# Designing a nanobody for an acidic patch on an AMP-binding enzyme domain

How does a binder grip a surface rich in glutamate? Carboxylates are comfortable in water, so covering them calls for well-placed positive charges and hydrogen bonds in return. This site also offers exposed backbone and some nonpolar side chains. It belongs to an AMP-binding enzyme C-terminal domain-containing protein from Bacillales, and the binder is a 124-residue nanobody. Every structure and every effect on binding here comes from computational prediction, not from measurement.

Target sequence: MAKQDEDGYVYIVGRKKEMIITGGENVYPQEIEFWLSEHEAIEEAAVIGLPDDLWGEAVTAFIVAKGILEQDELKEYCRKKLASYKIPKHFIYLEELPKTEVGKINKKELAATGIKQLKIKS

Starting nanobody: QVQLVESGGGLVQAGGSLRLSCAASRRIDSFASMAWFRQAPGKEREFVAKIRTRSGSTTYGDSVKGRFTISRDKGKNTVYLQMDSLKPEDTAVYYCAAAEKRIVLFSEGSYDYWGQGTQVTVSS

Here is the predicted structure of the unmutated complex.
Amino acid sequence: MAKQDEDGYVYIVGRKKEMIITGGENVYPQEIEFWLSEHEAIEEAAVIGLPDDLWGEAVTAFIVAKGILEQDELKEYCRKKLASYKIPKHFIYLEELPKTEVGKINKKELAATGIKQLKIKS
Amino acid sequence: QVQLVESGGGLVQAGGSLRLSCAASRRIDSFASMAWFRQAPGKEREFVAKIRTRSGSTTYGDSVKGRFTISRDKGKNTVYLQMDSLKPEDTAVYYCAAAEKRIVLFSEGSYDYWGQGTQVTVSS
Repeated sequence: MAKQDEDGYVYIVGRKKEMIITGGENVYPQEIEFWLSEHEAIEEAAVIGLPDDLWGEAVTAFIVAKGILEQDELKEYCRKKLASYKIPKHFIYLEELPKTEVGKINKKELAATGIKQLKIKS
Repeated sequence: QVQLVESGGGLVQAGGSLRLSCAASRRIDSFASMAWFRQAPGKEREFVAKIRTRSGSTTYGDSVKGRFTISRDKGKNTVYLQMDSLKPEDTAVYYCAAAEKRIVLFSEGSYDYWGQGTQVTVSS
């Protein structure tokens, strides 16, 4: 289940299956992450849902790119395989994805980064 | 405060090589990335090369790809720019920059700290 940390601005994306609900539609981050990882210019990608006033959650991709990679190019790439509601509403480019002590992607820290970068109020 | 000090600039003949150094007053793995920019007279500052200081991953501007190599030595808190096959068009002041933020931009505005620059002049 998704939970909200009231001591910090952290959202856990996904429920038992890390599912995002955007506009009432179910989105699985792993499907999007896999397709993004197939792009030759992407080193790593992570996808989470972030709070959105209109949609409940907005699909948000965090990209570590090998070079310059335009958002419009990524949206078009996503359209090749993903239904429109699964296409990330936000792309945030990072030099690295934050990792936990055991080397897993730290989605709590990604959420905090995304909330700050996108100036999301809650 | 963070200080970045460039060295290794000078005058060199076309086809020659130079190695620039950027010494940091703070551990370089405390930055998300370090980069080289250059500015020729009358032109805007141009991205040259970037290194992600923790992973070692590198990115190059199109005009220098294949000729320049960015590297780091964490023990010396130093980033290097090896410049080979130099052309008169490479003549510029070269600046070292560092970013604490993970957010990626290739513009000069995304870098928090800057060196004073070192002149590189390539004669024909």

Residues are numbered sequentially along each chain, without an antibody numbering scheme. Each variant is built on, and compared with, the template, meaning the best design so far. The starting nanobody is the first template, and it meets the target through all three of its binding loops, CDR1, CDR2 and CDR3.

## 1. Arg54→Ser, Ile103→Gln and Phe106→Trp

Is this variant worth synthesizing if my goal is tighter binding?

No, it is predicted to bind worse. In the template, Arg54 in CDR2 forms a salt bridge with the target's Glu96. In CDR3, Ile103 rests against target Gln117, and Phe106 against Gly67 and Ile68. Serine cannot supply arginine's charge, glutamine adds polarity and tryptophan adds bulk. The variant has no reliable placement on the target, so its new contacts are unknown.

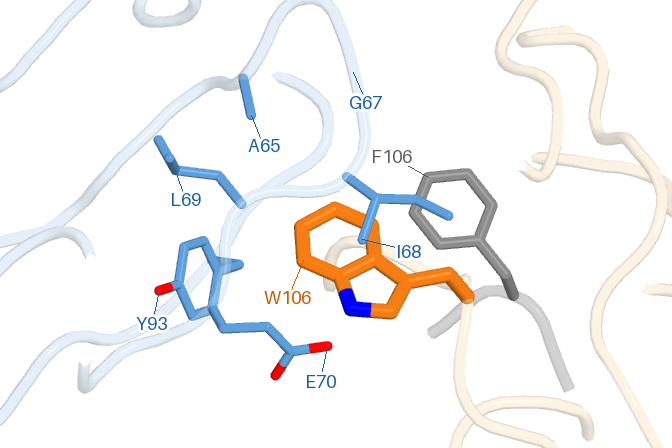
Phe106→Trp near target Gly67, Ile68 and Tyr93, with the old side chain gray, the new one orange and target residues blue. These views use one predicted model apiece and draw its polar contacts as dashes; the text goes by what most predictions agree on, which may be fewer bonds.

## 2. Lys50→Arg and Ile103→Thr

Is my colleague right that this variant should bind more poorly than the template?

Yes, the prediction agrees with your colleague. Lys50 in CDR2 lies against the target's Glu95 and pairs with its charge. Arginine stays positive, but its broad, flat tip may not suit the same space. Threonine offers less nonpolar surface than isoleucine beside target Gln117. Either could explain why the model finds no convincing complex.

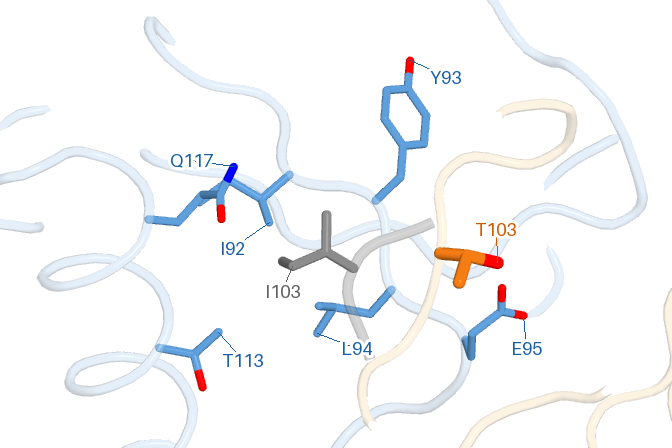
Ile103→Thr, laid onto the earlier design's pose, near target Leu94 and Gln117.

## 3. Ser57→Asp, Arg102→Lys and Phe106→Tyr

Should I expect these substitutions to boost binding?

No, expect a decline. Ser57 in CDR2 hydrogen-bonds to the target's Glu43, which would probably repel an aspartate. Arg102 in CDR3 forms salt bridges with target Glu96 and Glu109, an arrangement that lysine's compact tip may struggle to span. Tyrosine adds a hydroxyl to the ring beside target Gly67 and Ile68. The variant's position is too uncertain to tell these effects apart.

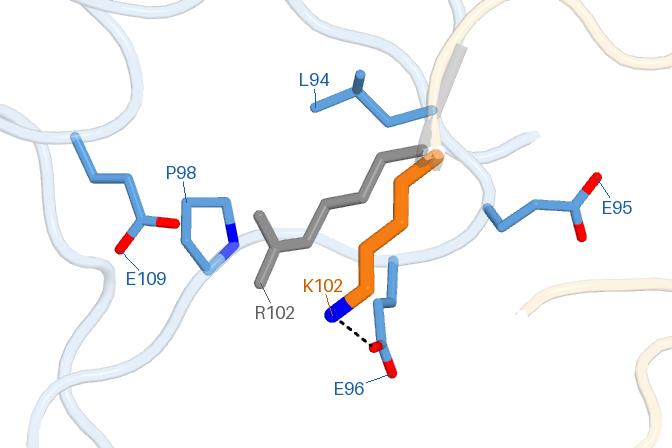
Arg102→Lys near target Glu96, Pro98 and Glu109.

## 4. Ala32→Pro, Thr59→Gln and Ile103→Leu

Would this variant be worth making for tighter binding?

Yes, it is predicted to bind better, and it becomes the template. In CDR1, Ala32 touches the target's Glu95, whereas Pro32 touches Glu96 and may stiffen the loop. In CDR2, Gln59 trades threonine's hydrogen bond to the backbone of target Lys66 for contact with Lys66 and Gly67. Leu103 stays against target Gln117 and also reaches Leu94, a natural nonpolar partner. The binder's Arg54 now nestles against Glu96 as well. Closer packing plausibly explains the gain, though no single substitution can be credited.

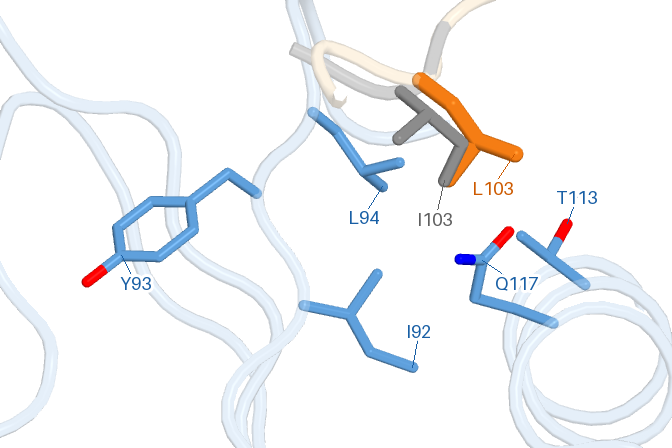
Ile103→Leu near target Leu94 and Gln117.

## 5. Arg102→Val, Leu103→His and Leu105→Phe

Is it true, as my colleague thinks, that this variant should bind less well than the template?

Yes, the predicted loss is large. Valine cannot replace Arg102's salt bridges to target Glu96 and Glu109, and histidine puts a polar ring where Leu103 meets target Leu94. Leu105, also in CDR3, has no consistent contact to lose. No dependable complex emerges, and the first two substitutions are the likelier causes.

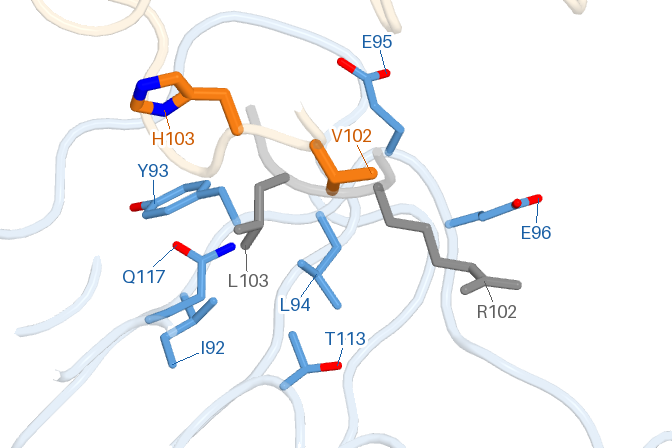
Arg102→Val and Leu103→His near target Leu94, Glu96 and Gln117.

## 6. Lys50→Arg and Arg102→His

Can I expect this pair to strengthen binding?

No, expect a steep decline. Histidine is shorter than arginine and mostly uncharged at neutral pH, so it is a poor stand-in between target Glu96 and Glu109. Arginine at binder position 50 again alters the shape of the charge facing target Glu95. The model cannot place this variant with confidence.

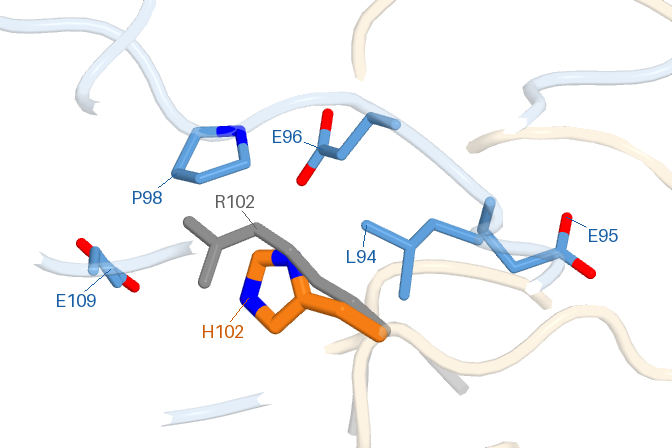
Arg102→His near target Glu96, Pro98 and Glu109.

## 7. Lys50→Val and Leu105→Val

If I want tighter binding, should I synthesize this variant?

No, it is predicted to bind far worse, with no settled position on the target. Valine at binder position 50 removes a salt bridge to target Glu95. Since Leu105 makes no lasting contact, the lost lysine is the more obvious suspect, although a β-branched residue at 105 could also reshape CDR3.

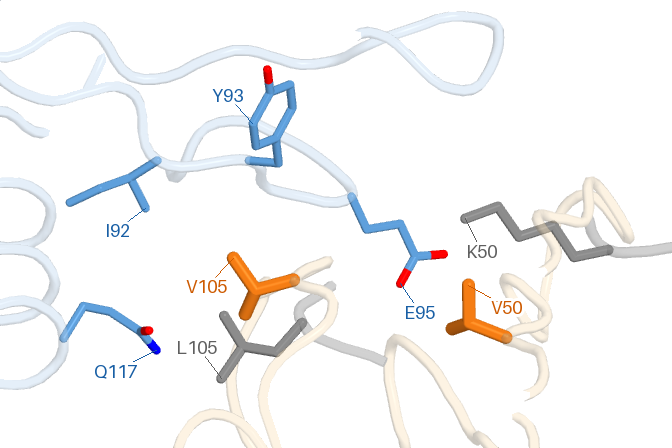
Leu105→Val and Lys50→Val, with target Tyr93, Glu95 and Gln117.

## 8. Pro32→Arg and Arg52→Pro

My colleague expects this variant to bind more poorly than the template; do you agree?

Yes, predicted binding drops sharply. Arg52 in CDR2 forms salt bridges with target Glu43 and Glu95 and hydrogen-bonds to the backbone of Ala65 and Glu95. Proline can do none of this and may distort the loop. An arginine replacing Pro32, beside target Glu96, preserves the net charge, yet no credible complex results. Where a charge sits seems to matter.

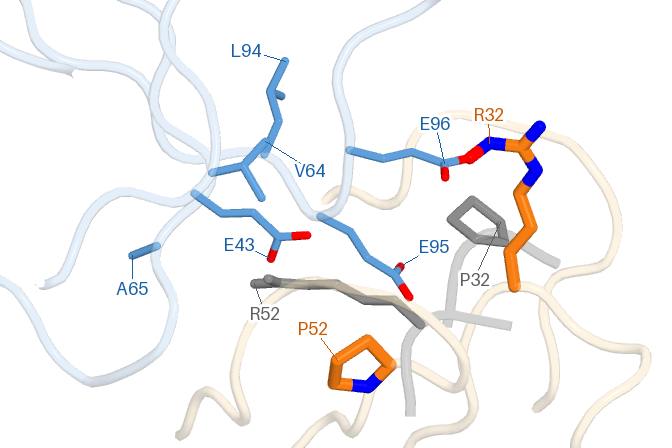
Arg52→Pro and Pro32→Arg near target Glu43, Ala65, Glu95 and Glu96.

## 9. Pro32→Ile, Arg102→Lys and Leu103→Gln

Should I expect a boost in binding from these three?

No, expect a large decline. Isoleucine releases proline's backbone constraint beside target Glu96, and glutamine brings a polar amide to target Leu94. Lysine keeps the charge at binder position 102 but lacks arginine's spread of hydrogen-bond donors. With no trustworthy model of the complex, each remains a possible cause.

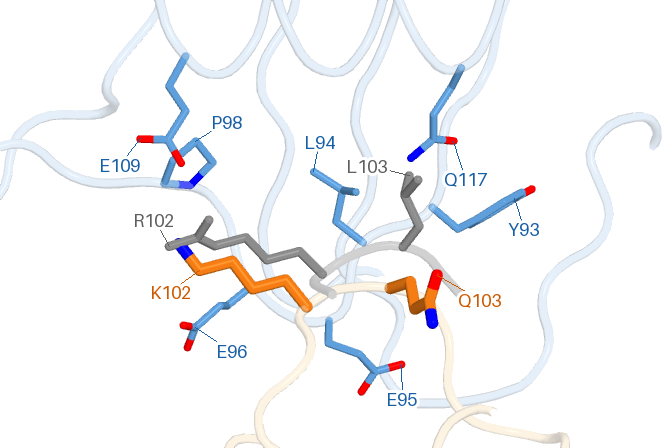
Arg102→Lys and Leu103→Gln near target Leu94, Glu96, Glu109 and Gln117.

## 10. Leu105→Met and Phe106→Asp

Is this variant worth synthesizing in pursuit of tighter binding?

Yes, it is predicted to bind far better, and it becomes the template. Neither CDR3 position holds a steady contact before or after, as Phe106 has already lost its initial contact with target Gly67 and Ile68. Direct contacts therefore do not explain the gain. Perhaps flexible methionine, or aspartate in place of an unengaged aromatic ring, favors a useful loop shape.

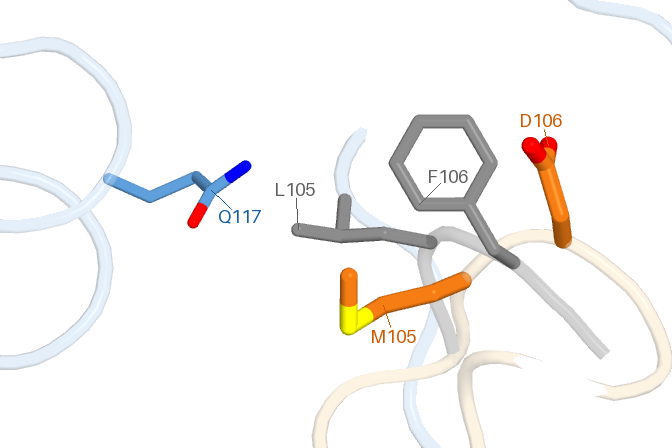
Phe106→Asp and Leu105→Met, with target Gln117.

## 11. Gln59→Thr, Leu103→Ile and Met105→Leu

Is my colleague correct to expect weaker binding from this variant than from the template?

Yes, it is predicted to bind worse. All three substitutions restore starting residues. In this template, Gln59 hydrogen-bonds to the backbone of target Ala65 and lies along Lys66 and Gly67, while the shorter threonine makes only a hydrogen bond to the Lys66 backbone. Ile103 keeps leucine's contacts with target Leu94 and Gln117, and Leu105 just grazes Gln117. The clearest loss is at position 59, which suggests that glutamine's reach helps.

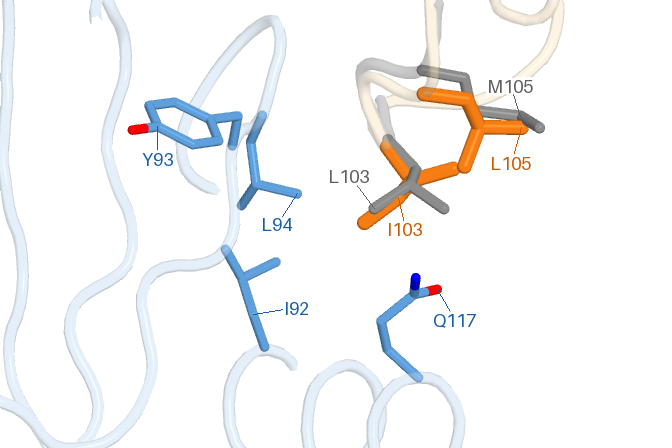
Leu103→Ile and Met105→Leu near target Leu94 and Gln117.

## 12. Leu103→Asp and Val104→Ile

Should I expect these substitutions to improve binding?

No, expect a sharp fall. Aspartate brings a negative charge to the nonpolar contact with target Leu94. Val104 in CDR3 pairs its backbone with that of target Tyr93 and fits against Tyr93, Leu94 and Glu95, where isoleucine's extra carbon might crowd it. The variant finds no reliable position, so the effect of isoleucine alone is unknown.

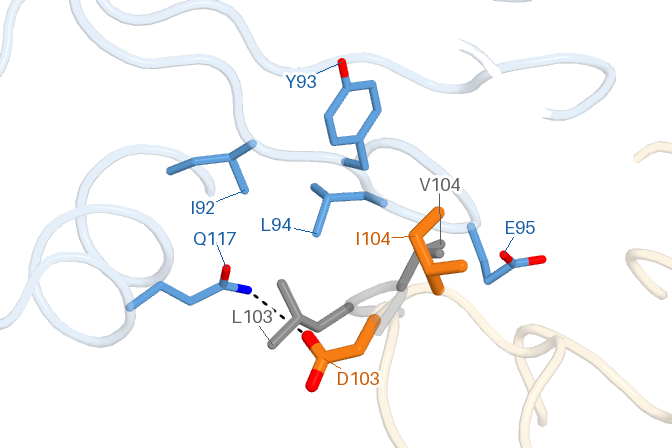
Val104→Ile and Leu103→Asp near target Tyr93, Leu94, Glu95 and Gln117.

## 13. Ser33→Gly and Arg52→Tyr

Does this variant merit synthesis if tighter binding is the aim?

No, it is predicted to bind much more weakly. Glycine removes the small CDR1 side chain that touches target Glu95 and may loosen the loop. Tyrosine can donate a hydrogen bond, but it cannot reproduce Arg52's charge pairing with target Glu43 and Glu95. Losing that network probably contributes to the absence of a convincing complex.

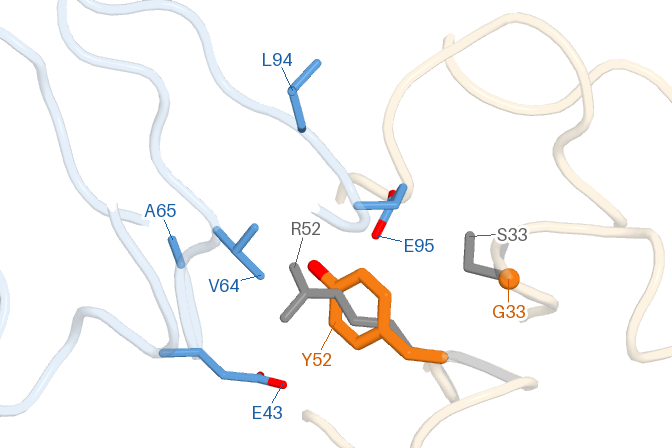
Arg52→Tyr and Ser33→Gly, laid onto the earlier design's pose, near target Glu43, Ala65 and Glu95.

## 14. Pro32→Ala, Gln59→Thr and Arg102→Tyr

Is it true, as my colleague suspects, that this variant should bind more poorly than the template?

Yes, and by a wide predicted margin. Pro32, which touches target Glu95 in this template, and Gln59 both revert to their starting residues. Tyrosine might cover target Pro98 as Arg102 does, but it offers no charge to Glu96 and Glu109. The starting design accommodates both alanine and threonine, so tyrosine is the likeliest reason that this variant cannot be placed reliably.

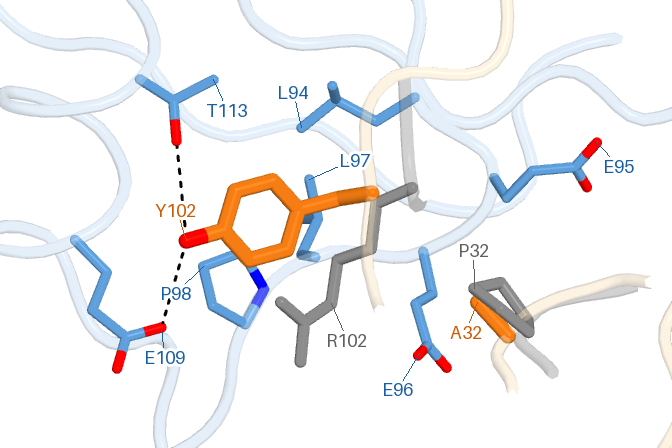
Arg102→Tyr and Pro32→Ala near target Glu95, Glu96, Pro98 and Glu109.

## 15. Lys50→Tyr and Thr58→Glu

Is a boost in binding likely from this pair?

No, a large decline is predicted, and the binder's position becomes uncertain. Tyrosine replaces the lysine paired with target Glu95 with a bulky, neutral ring. Thr58 in CDR2 only brushes target Lys66. A glutamate there could in principle attract that lysine, but it also adds negative charge near an acidic site.

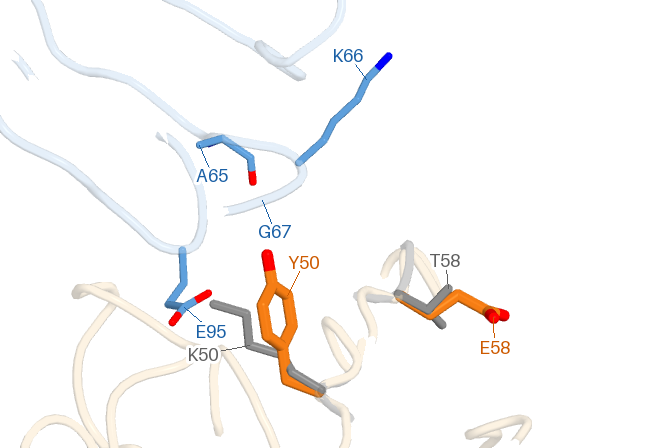
Lys50→Tyr and Thr58→Glu, laid onto the earlier design's pose, near target Lys66 and Glu95.

## 16. Pro32→Tyr, Ser33→His and Arg102→His

Would you synthesize this variant to get tighter binding?

No, its predicted binding is far worse. The compact Pro32 and Ser33 both sit against target Glu95, where larger rings may not fit. Histidine at binder position 102 probably also forfeits the salt bridges to target Glu96 and Glu109. No dependable complex is available to distinguish crowding from lost charge.

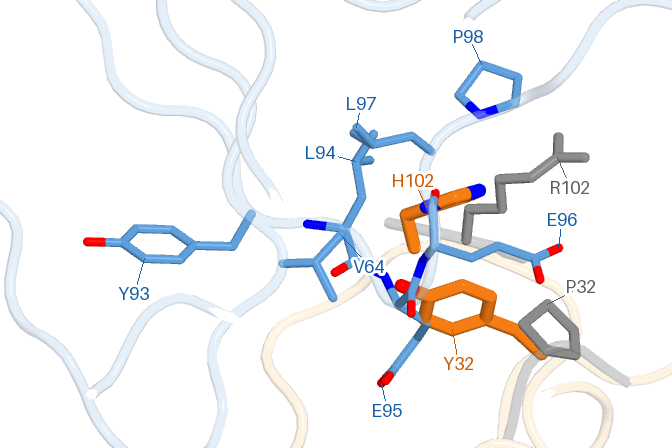
Arg102→His and Pro32→Tyr, laid onto the earlier design's pose, near target Glu95, Glu96 and Pro98.

## 17. Pro32→Lys and Arg54→Lys

My colleague thinks this variant should bind less well than the template; what is your opinion?

The prediction supports your colleague, and the loss is large. A lysine beside target Glu95 looks complementary, but that glutamate already pairs with the binder's Lys50 and Arg52, and proline's rigidity is lost. Lys54 keeps its charge but may not match arginine's fit against target Glu96. The model finds no secure placement despite the added positive charge.

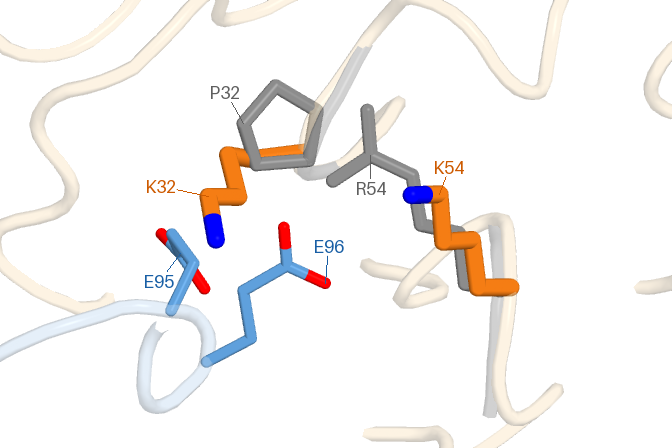
Pro32→Lys and Arg54→Lys near target Glu95 and Glu96.

## What does this target want from a binder?

The best design is variant 10, which carries Ala32→Pro, Thr59→Gln, Ile103→Leu, Leu105→Met and Phe106→Asp. It is predicted to bind far better than the starting nanobody, with moderate confidence in the modelled interface.

Final nanobody: QVQLVESGGGLVQAGGSLRLSCAASRRIDSFPSMAWFRQAPGKEREFVAKIRTRSGSTQYGDSVKGRFTISRDKGKNTVYLQMDSLKPEDTAVYYCAAAEKRLVMDSEGSYDYWGQGTQVTVSS

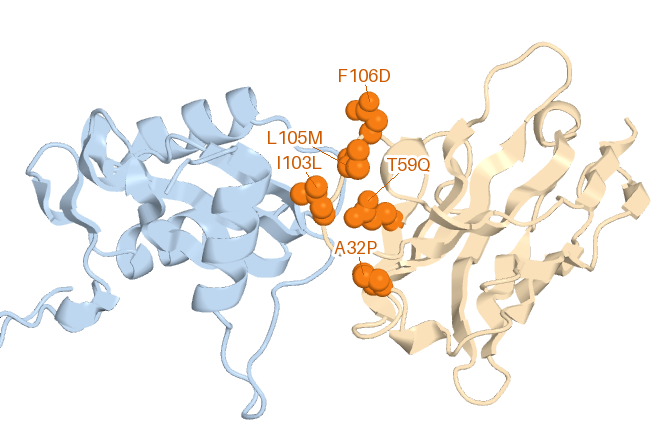
The final complex, with the target pale blue, the binder pale orange and side chains that differ from the start as orange spheres.

The predictions favor precisely placed positive charges: the binder's Lys50 for target Glu95, Arg52 for Glu43 and Glu95, Arg54 for Glu96, and Arg102 for Glu96 and Glu109. Every variant that changes one of them fares worse, even by exchanging lysine and arginine, though always alongside other substitutions.

Around these charges, the predictions favor compact Pro32 and Ser33 against target Glu95, a neutral hydrogen-bond donor such as Ser57 for Glu43, and Gln59 reaching the Ala65 backbone. In CDR3, they favor nonpolar Leu103 against target Leu94, and Val104 along Tyr93, with the backbones of binder residues 102 and 104 paired to the target's. Met105 and Asp106 are favored together, for reasons the contacts leave open.

The predictions argue against bulky residues at binder positions 32 and 33, polar or charged residues at 103, acidic residues at 57 or 58, and replacing any established salt bridge. Because the substitutions come in groups, these preferences are inferences about each position.